# Designing a nanobody against ribosomal protein uS4c

The target was small ribosomal subunit protein uS4c: MSRYRGPRLKKIRRLGALPGLTSKGTRPGSDLRNQFRSGKRSQYRIRLEEKQKLRFHYGLTERQLLRYVHIAGKAKGSTGQVLLQLLEMRLDNILFRLGMAPTIPGARQLVNHRHILVNGRIVDIPSYRCKPRDIITTKDKQRSKVLIQNNMDSSTREELPKHLTLDSFQHKGLVNQIIDSKWVGLKINELLVVEYYSRQT

The starting binder was a nanobody: QVQLVESGGGLVQVGGSLRLSCVVSGSFNEDWVRGWYRQAPGKRREMVADIFAELPPEYAGSVKGRFTISRDNAKKTSYLQMNNVKPEDTGVYYCRLGNRASYWGQGTQVTVSS

A model of the two together, with the target as the first chain:
């Protein structure tokens, strides 16, 4: 099992809003079970919960997330910010942010079923790392075009993050640049995630 | 809100040149697609040229080497320079601004005569 497949709403209630996992929102302040159990949260639980937010939002296994943390730790700059950049630049996440899929699992299914081209070639790897100037398009088949159009028609009208440009008429997305961490759509304290893994071997 | 107005169409002789302009009013992102399309009598509207963000312009094969698309973001204007025009270039030319939605001008007639 490479991904969590249990009830998505239960995870939202425990962890707060997870827009990449489900298109259904949570009511602010509606999660009473999470906030006032007897006793205080430990520092370990605080870090764990932040890590779980990240993992479930992007639909990652623990092993995958750990690998990204290691890659980010070797890169220049803030490990936490690089971690977010690596996750946000995944093809499945880019499709979600473009509105070509309503959720990251939905985007992953589009990729796995070979509906998506990057720079004119089919890419069926959801973890493909998009880079500046990558052009994302739909396979030139009626089935693929209808599927993407239906997703875009049901998509919210949120503004695109500045690292992405879209021509929805031609089903063409462009990655302008690597994301600035302030454009990440998940409210996350990435330092807590990095700290969680720094206390493990 | 967003409105596009084409100008510069008219009559031009075979082998001649013509420059179309499209002024965009309203709020838009300069990385959105700016394109030119045309529709000949009895035919479907077809893409002529477009600019998508900072990518090199794309052209229809029938106009490559003869037409040049450009933009001036300060003036909120896109241009189509038509050189060495042919009779088959006759039609109504539409500019497009594209993002999640498409915005179209009302079109400008170009007629190529011998």
């Amino acid at each position: 099992m490479s991904r969590y497949r249990g009830p998505r709403l239960k995870k939202i209630r425990r962890l707060g809003a997870l827009p990449g996992l489900t298109s259904k929102g949570t009511r602010p302040g509606s999660d009473l079970r999470n906030q006032f159990r007897s006793g205080k949260r430990s520092q370990y639980r605080i870090r764990l919960e932040e890590k779980q937010k990240l993992r479930f939002h992007y639909g990652l296994t623990e092993r995958q997330l750990l690998r990204y943390v290691h890659i980010a730790g070797k890169a220049k700059g803030s490990t936490g910010q690089v971690l977010l950049q690596l996750l946000e630049m995944r093809l499945d996440n880019i499709l979600f942010r473009l509105g070509m899929a309503p959720t990251i699992p939905g985007a992953r299914q589009l990729v796995n079923h070979r509906h998506i081209l990057v720079n004119g070639r089919i890419v069926d790897i959801p973890s493909y790392r998009c880079k500046p100037r990558d052009i994302i398009t739909t396979k030139d088949k009626q089935r693929s075009k209808v599927l993407i159009q239906n997703n875009m028609d049901s998509s919210t009208r949120e503004e695109l993050p500045k690292h992405l440009t879209l021509d929805s008429f031609q089903h063409k997305g462009l990655v302008n640049q690597i994301i600035d961490s302030k454009w990440v759509g998940l409210k996350i304290n990435e330092l807590l995630v990095v700290e969680y893994y720094s206390r493990q071997t | 809100q967003v409105q596009l107005v084409e100008s510069g169409g008219g009559l031009v002789q075979v082998g001649g040149s013509l420059r179309l302009s499209c002024v965009v009013s309203g709020s838009f992102n300069e990385d959105w697609v700016r394109g030119w399309y045309r529709q000949a009598p009895g035919k479907r509207r077809e893409m002529v040229a477009d600019i998508f963000a900072e990518l090199p312009p794309e052209y229809a094969g029938s106009v490559k080497g003869r037409f040049t698309i450009s933009r001036d973001n300060a003036k909120k204007t896109s241009y189509l320079q038509m050189n060495n025009v042919k009779p088959e270039d006759t039609g109504v030319y539409y500019c497009r601004l594209g993002n999640r939605a498409s915005y179209w001008g009302q079109g400008t007639q170009v007629t190529v005569s011998s």

The site comprised target strand residues Arg133, Ile135, Leu164 to Asp167 and Lys172 to Leu174, with neighboring loops. At the start, binder Phe52 and Leu55 in CDR2 lay against the strands, CDR3 reached target Leu160 and Leu166 to Ser168, and framework Tyr37 and Trp104 met target Phe169.

All structures and outcomes here are a model's predictions, plausible but untested by experiment. Numbering runs sequentially along each chain, without an antibody scheme. Every mutation was made in the nanobody, and each mutant was compared with the incumbent, the best design up to that point.

## A101N

Ala101 in CDR3 only grazed target Ser168. Its replacement by asparagine was predicted to be harmless but no gain, and the starting design remained the incumbent. Asn101 grazed the same serine, so its amide apparently found no useful partner.

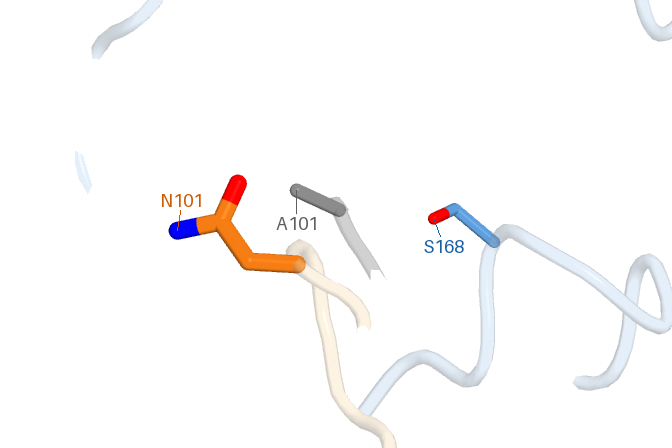
A101N beside target Ser168, with the old side chain in gray, the new one in orange and target residues in blue. Throughout, dashed lines are the polar contacts of just the one model drawn; the text counts only contacts that most of the models share.

## G98Y + N99Y

In CDR3, Gly98 barely reached target Leu166, while Asn99 made backbone hydrogen bonds with target Ser168. The double mutant ranked far lower, and the model could not place it with confidence. Two bulky rings may have disturbed a loop that approached the target backbone closely, though neither can be blamed individually.

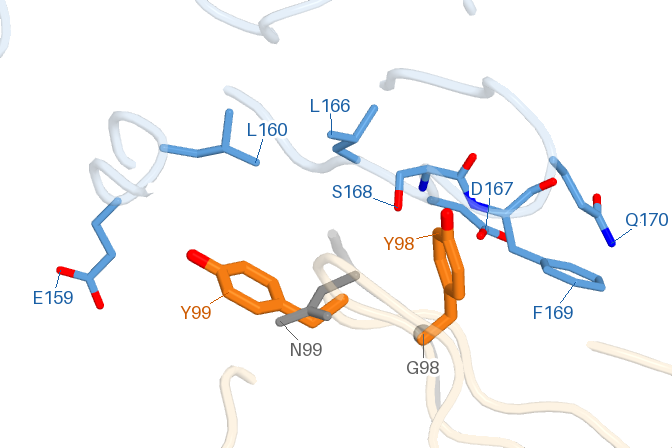
G98Y + N99Y near target Leu160 and Leu166 to Gln170.

## F52E + R96S

Phe52 rested on target Thr165, Leu166 and Lys172 to Leu174, and CDR3 Arg96 formed a salt bridge with target Asp167. The calculation strongly disfavored this pair and gave no reliable pose. An aromatic surface and a complementary charge had been removed together, and either loss could have mattered.

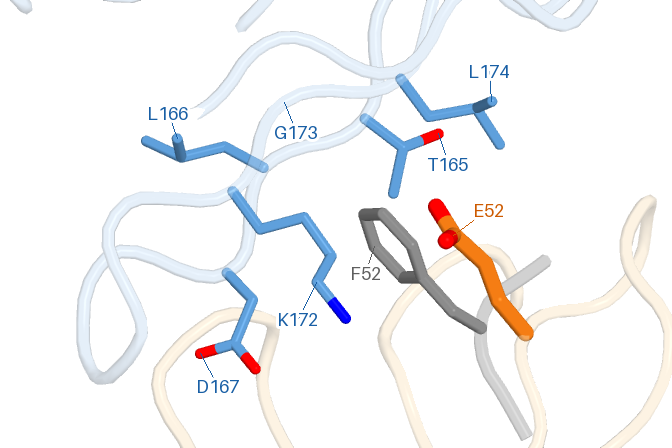
F52E among target Thr165 to Asp167 and Lys172 to Leu174.

## F52D

Here only Phe52 changed, exchanging the ring that lay across those strands for aspartate. This was predicted to be very harmful, again leaving the pose uncertain. A short carboxylate probably could not cover the same surface, and it would be costly to strip of water beside the target's leucines.

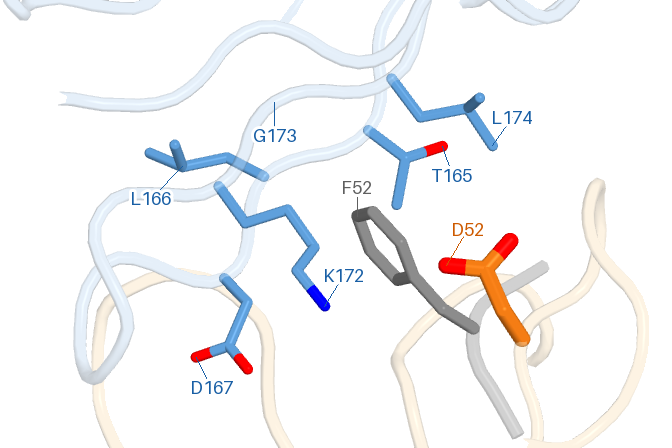
F52D among target Thr165 to Asp167 and Lys172 to Leu174.

## L55E

Leu55 in CDR2 packed against target Ile135 and Leu174. The glutamate mutant ranked higher and became the incumbent. Glu55 kept only the Ile135 contact, but binder Asp31 gained a salt bridge to target Arg133 and packing on Leu174, while Phe52 reached Ile135. The benefit seems to have come from a resettling of the interface, since Glu55 made no salt bridge itself.

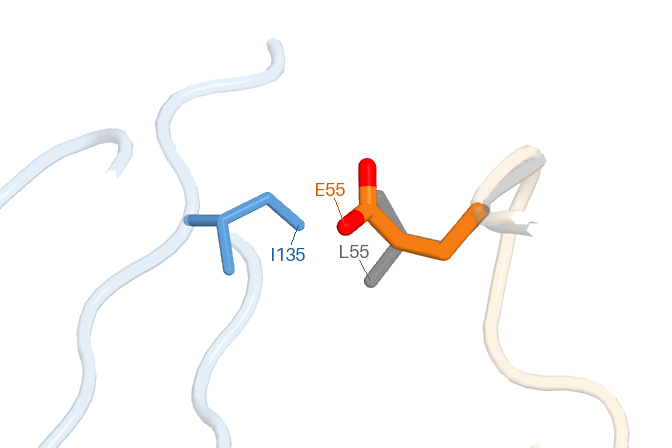
L55E beside target Ile135.

## E54K + S102D

Glu54 in CDR2 skimmed target Arg133, and Ser102 in CDR3 skimmed target Phe169. The calculation strongly favored the pair, and both mutations were carried forward. The new side chains still touched the target only lightly. However, binder Asn99 now packed on target Thr165, and binder Arg100 formed a backbone-to-backbone hydrogen bond with target Leu166. Better seating of CDR3 may explain the gain, which cannot be assigned to either mutation alone.

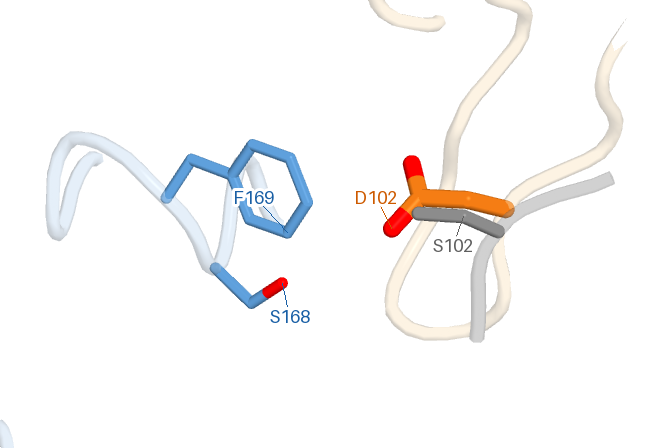
S102D beside target Ser168 and Phe169.

## R96F + R100Y

Arg96 paired with target Asp167 and leaned on Phe169. Arg100 packed on target Leu160 and Leu166 and hydrogen-bonded to the backbones of target Leu98 and Leu166. With both arginines made aromatic, the mutant ranked far lower and had no dependable pose. The rings presumably could not reproduce the arginines' charge pairing and hydrogen bonding.

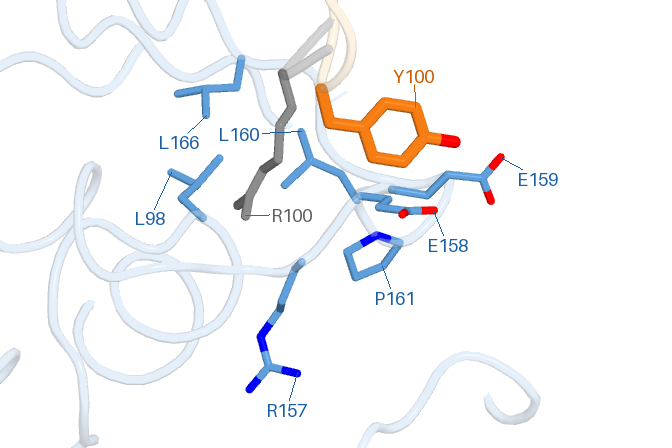
R100Y near target Leu98, Arg157 to Pro161 and Leu166.

## F52W

By now Phe52 touched target Ile135, Thr165 to Asp167 and Lys172 to Leu174. Enlarging it to tryptophan was predicted to be very harmful. Trp52 lost Ile135 and Asp167, and binder Asp31 and Ala53 lost their target contacts, although Glu55 took over the salt bridge to Arg133. The larger ring probably displaced the surrounding loops, so aromatic character alone was insufficient.

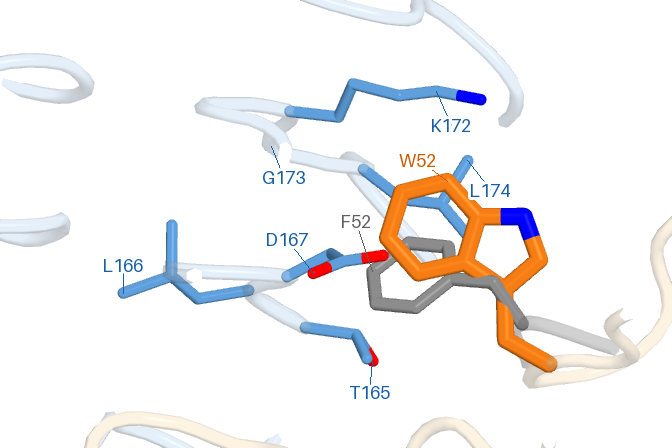
F52W among target Thr165 to Asp167 and Lys172 to Leu174.

## A53P

Ala53 in CDR2 sat against target Leu174. Proline there was heavily disfavored by the calculation. It retained that contact, and binder Glu55 gained a salt bridge to target Lys172, but Asp31 left target Arg133 and Leu174, and Phe52 left Thr165. Proline's constrained backbone may have reshaped the loop at its neighbors' expense.

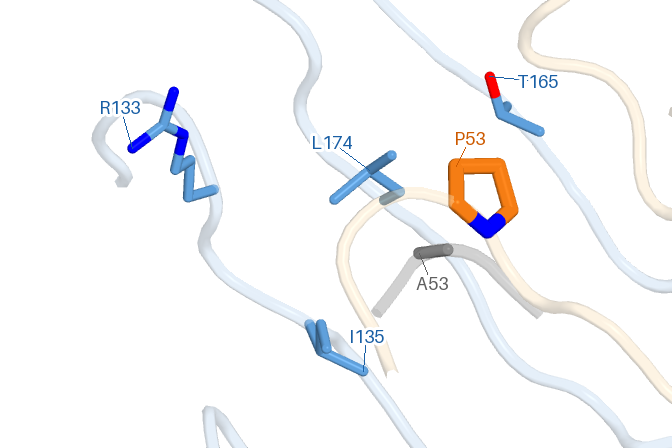
A53P near target Arg133, Ile135, Thr165 and Leu174.

## D31L

Asp31 in CDR1 held the salt bridge to target Arg133 and packed on Leu174. The leucine mutant ranked far lower. Leu31 touched target Asn176 instead, and binder Arg100 lost its packing and backbone bond with target Leu166. Leucine apparently supplied nothing to replace the hold on Arg133, and the disturbance reached CDR3.

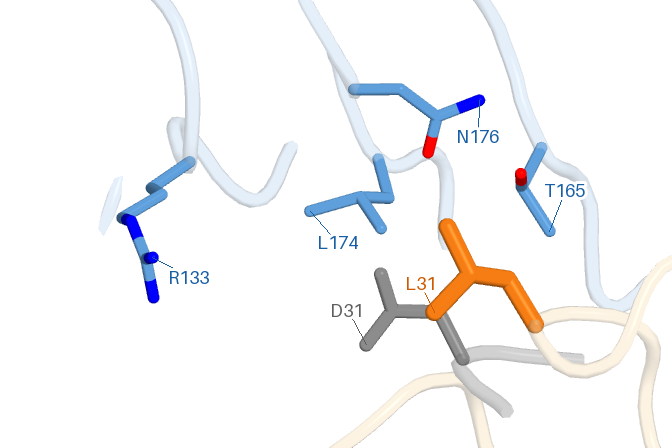
D31L near target Arg133, Thr165, Leu174 and Asn176.

## D31L + K54L

This mutant replaced both Asp31, the partner of target Arg133, and Lys54, which merely brushed that arginine. The combination was predicted to be very harmful. Leu31 packed on target Leu174 without engaging Arg133, and Leu54 remained marginal. D31L had already caused a large drop alone, so the result said little about K54L except that it offered no rescue.

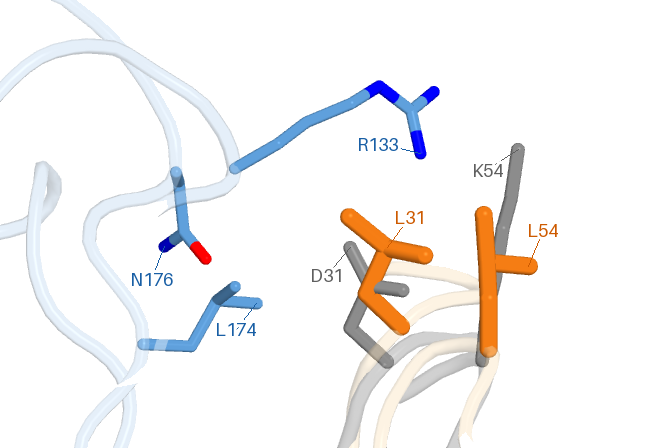
D31L + K54L near target Arg133, Leu174 and Asn176.

## R100L

Arg100, which linked the backbones of target Leu98 and Leu166 and packed on Leu160, was this time changed alone. Leucine was disfavored by the calculation. It lay along target Arg157 to Leu160, with neither hydrogen bond and no contact with Leu166. Packing on that loop apparently did not make up for arginine's reach and polar tip.

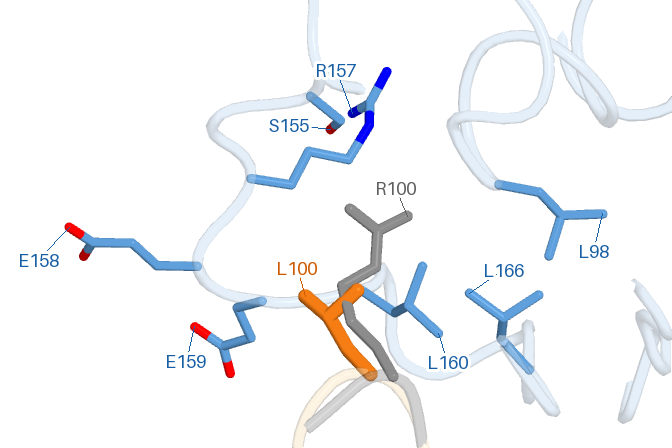
R100L near target Leu98, Arg157 to Leu160 and Leu166.

## W32Y + R100F

Trp32 in CDR1 made slight contact with target Thr165, while Arg100 lay between target Leu98, Leu160 and Leu166. This mutant ranked far below the incumbent. Tyr32 packed on Thr165, and Phe100 lay along target Arg157 to Leu160, keeping the backbone bond to Leu166 but losing the bond to Leu98. That loss echoed R100L, although removing the tryptophan could also have contributed.

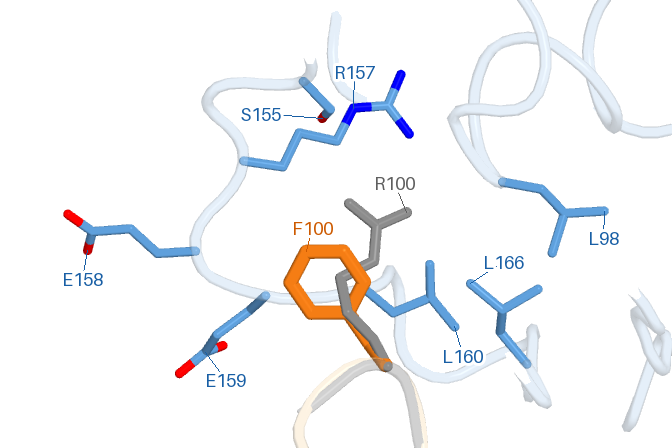
R100F near target Leu98, Arg157 to Leu160 and Leu166.

## F52L

Leucine offered a smaller nonpolar substitute for Phe52, whose ring spanned the target from Ile135 to Thr165 and Lys172. The calculation strongly disfavored it. Leu52 reached only target Lys172 and Leu174, and the neighbors shifted as with F52W: binder Asp31 and Ala53 let go, and Glu55 paired with target Arg133. With larger, smaller and charged replacements all ranking far lower, the patch seemed to need phenylalanine's particular size and shape.

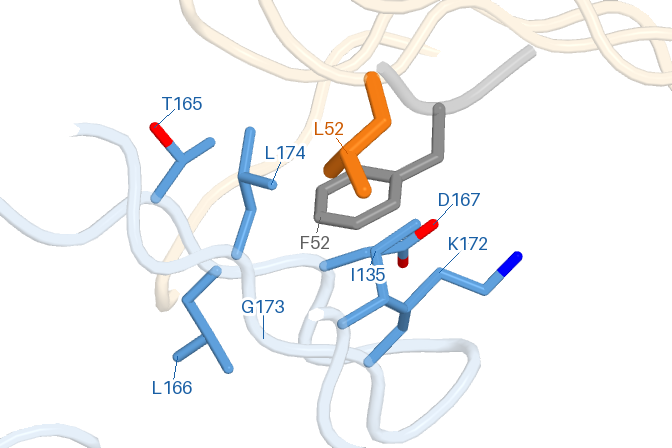
F52L among target Ile135, Thr165 to Asp167 and Lys172 to Leu174.

## D31W

Tryptophan took the place of Asp31 and its contacts with target Arg133 and Leu174. The change was predicted to be harmless, but brought no gain and was not kept. Trp31 packed on target Arg133, Leu174 and Asn176. Binder Glu55 and Glu58 gained polar bonds to target Lys172 and Gln170, respectively, while Phe52 lost Thr165 and Leu166. The salt bridge was thus replaceable, perhaps because an indole can lie against arginine, a contact leucine had not made.

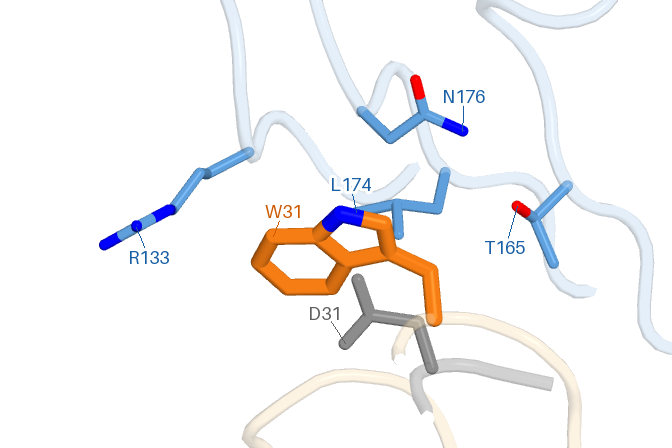
D31W near target Arg133, Thr165, Leu174 and Asn176.

## N99D

Asn99 packed on target Thr165 and hydrogen-bonded to the backbone of Leu166. Although aspartate has almost the same shape, the mutant ranked lower. Asp99 touched target Leu160 instead, and binder Arg100 also lost its hold on Leu166. A likely reason is that an amide can donate a hydrogen bond to a backbone carbonyl, whereas a carboxylate cannot.

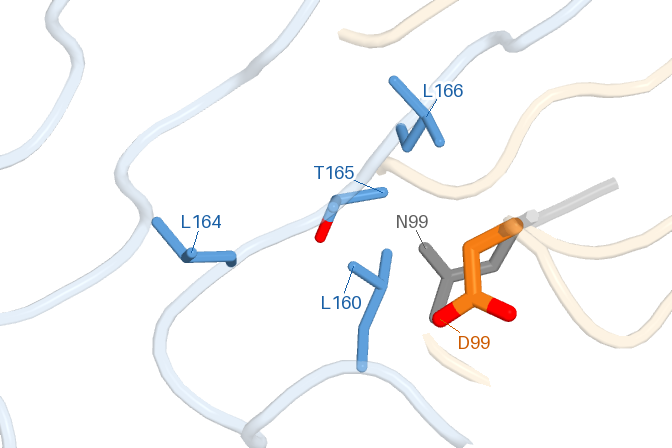
N99D near target Leu160 and Leu164 to Leu166.

## D31Y + A53E

Asp31 and Ala53 both touched target Leu174, with Asp31 also bridging to Arg133. Changing them together was predicted to be very harmful, and no trustworthy pose emerged. Since position 31 had tolerated tryptophan, a glutamate pressed against Leu174 is a plausible cause, but neither mutation was tested alone.

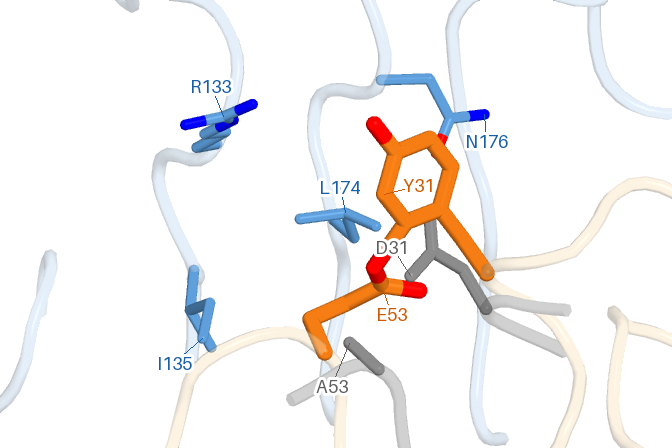
D31Y + A53E near target Arg133, Ile135, Leu174 and Asn176.

## A101D

In the incumbent, Ala101 had no persistent contact with the target. Aspartate was favored by the calculation, and this mutant became the incumbent. Asp101 had no persistent contact either, so the contacts do not explain the gain. An effect on overall charge or loop shape is possible, and would fit the lack of change with neutral asparagine in the starting design.

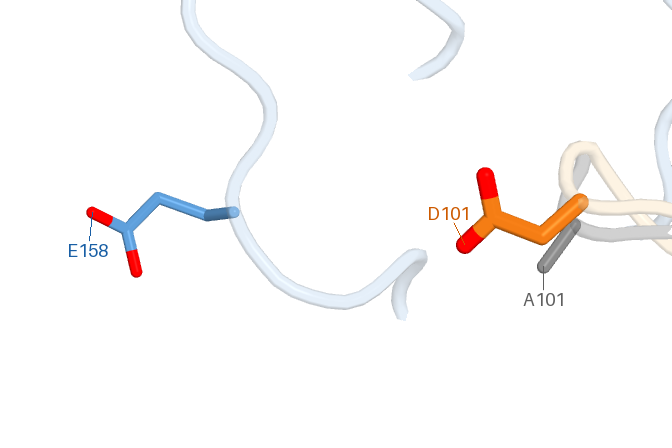
A101D near target Glu158.

## The resulting design

The best design carried E54K + L55E + A101D + S102D: QVQLVESGGGLVQVGGSLRLSCVVSGSFNEDWVRGWYRQAPGKRREMVADIFAKEPPEYAGSVKGRFTISRDNAKKTSYLQMNNVKPEDTGVYYCRLGNRDDYWGQGTQVTVSS

It ranked far higher than the start, and its interface was predicted with confidence.

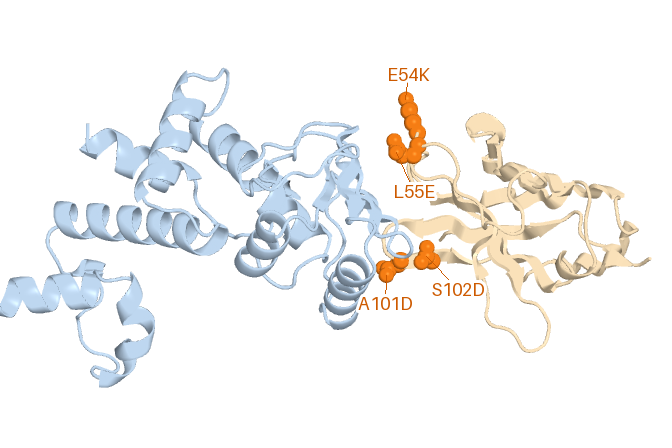
The whole final complex, with the target in pale blue, the binder in pale orange and side chains that differ from the start as orange spheres.

## What this target wants from a binder

The predictions favored phenylalanine at binder position 52, covering target Ile135, Thr165 to Asp167 and Lys172 to Leu174, with alanine beside it at 53. Position 31 needed a side chain that engaged target Arg133, either aspartate through a salt bridge or tryptophan through packing. In CDR3, the calculation preferred asparagine at 99 and arginine at 100, both hydrogen-bonded to the target backbone around Leu166.

Binder Arg96 and Glu58 formed salt bridges with target Asp167 and Lys172, while Tyr37 and Trp104 packed on target Phe169, though none was tested singly. The predicted gains came from charged residues at the margins: Glu55, Asp101 and the Lys54 and Asp102 pair. Charge matching was imperfect, as binder Asp50, Lys54 and Arg100 ended near like charges on target Asp167, Arg133 and Arg157.

The predictions argued against resizing or charging Phe52, against proline at 53, leucine at 31 or 100, and aspartate at 99. They also disfavored the paired aromatic substitutions tried in CDR3.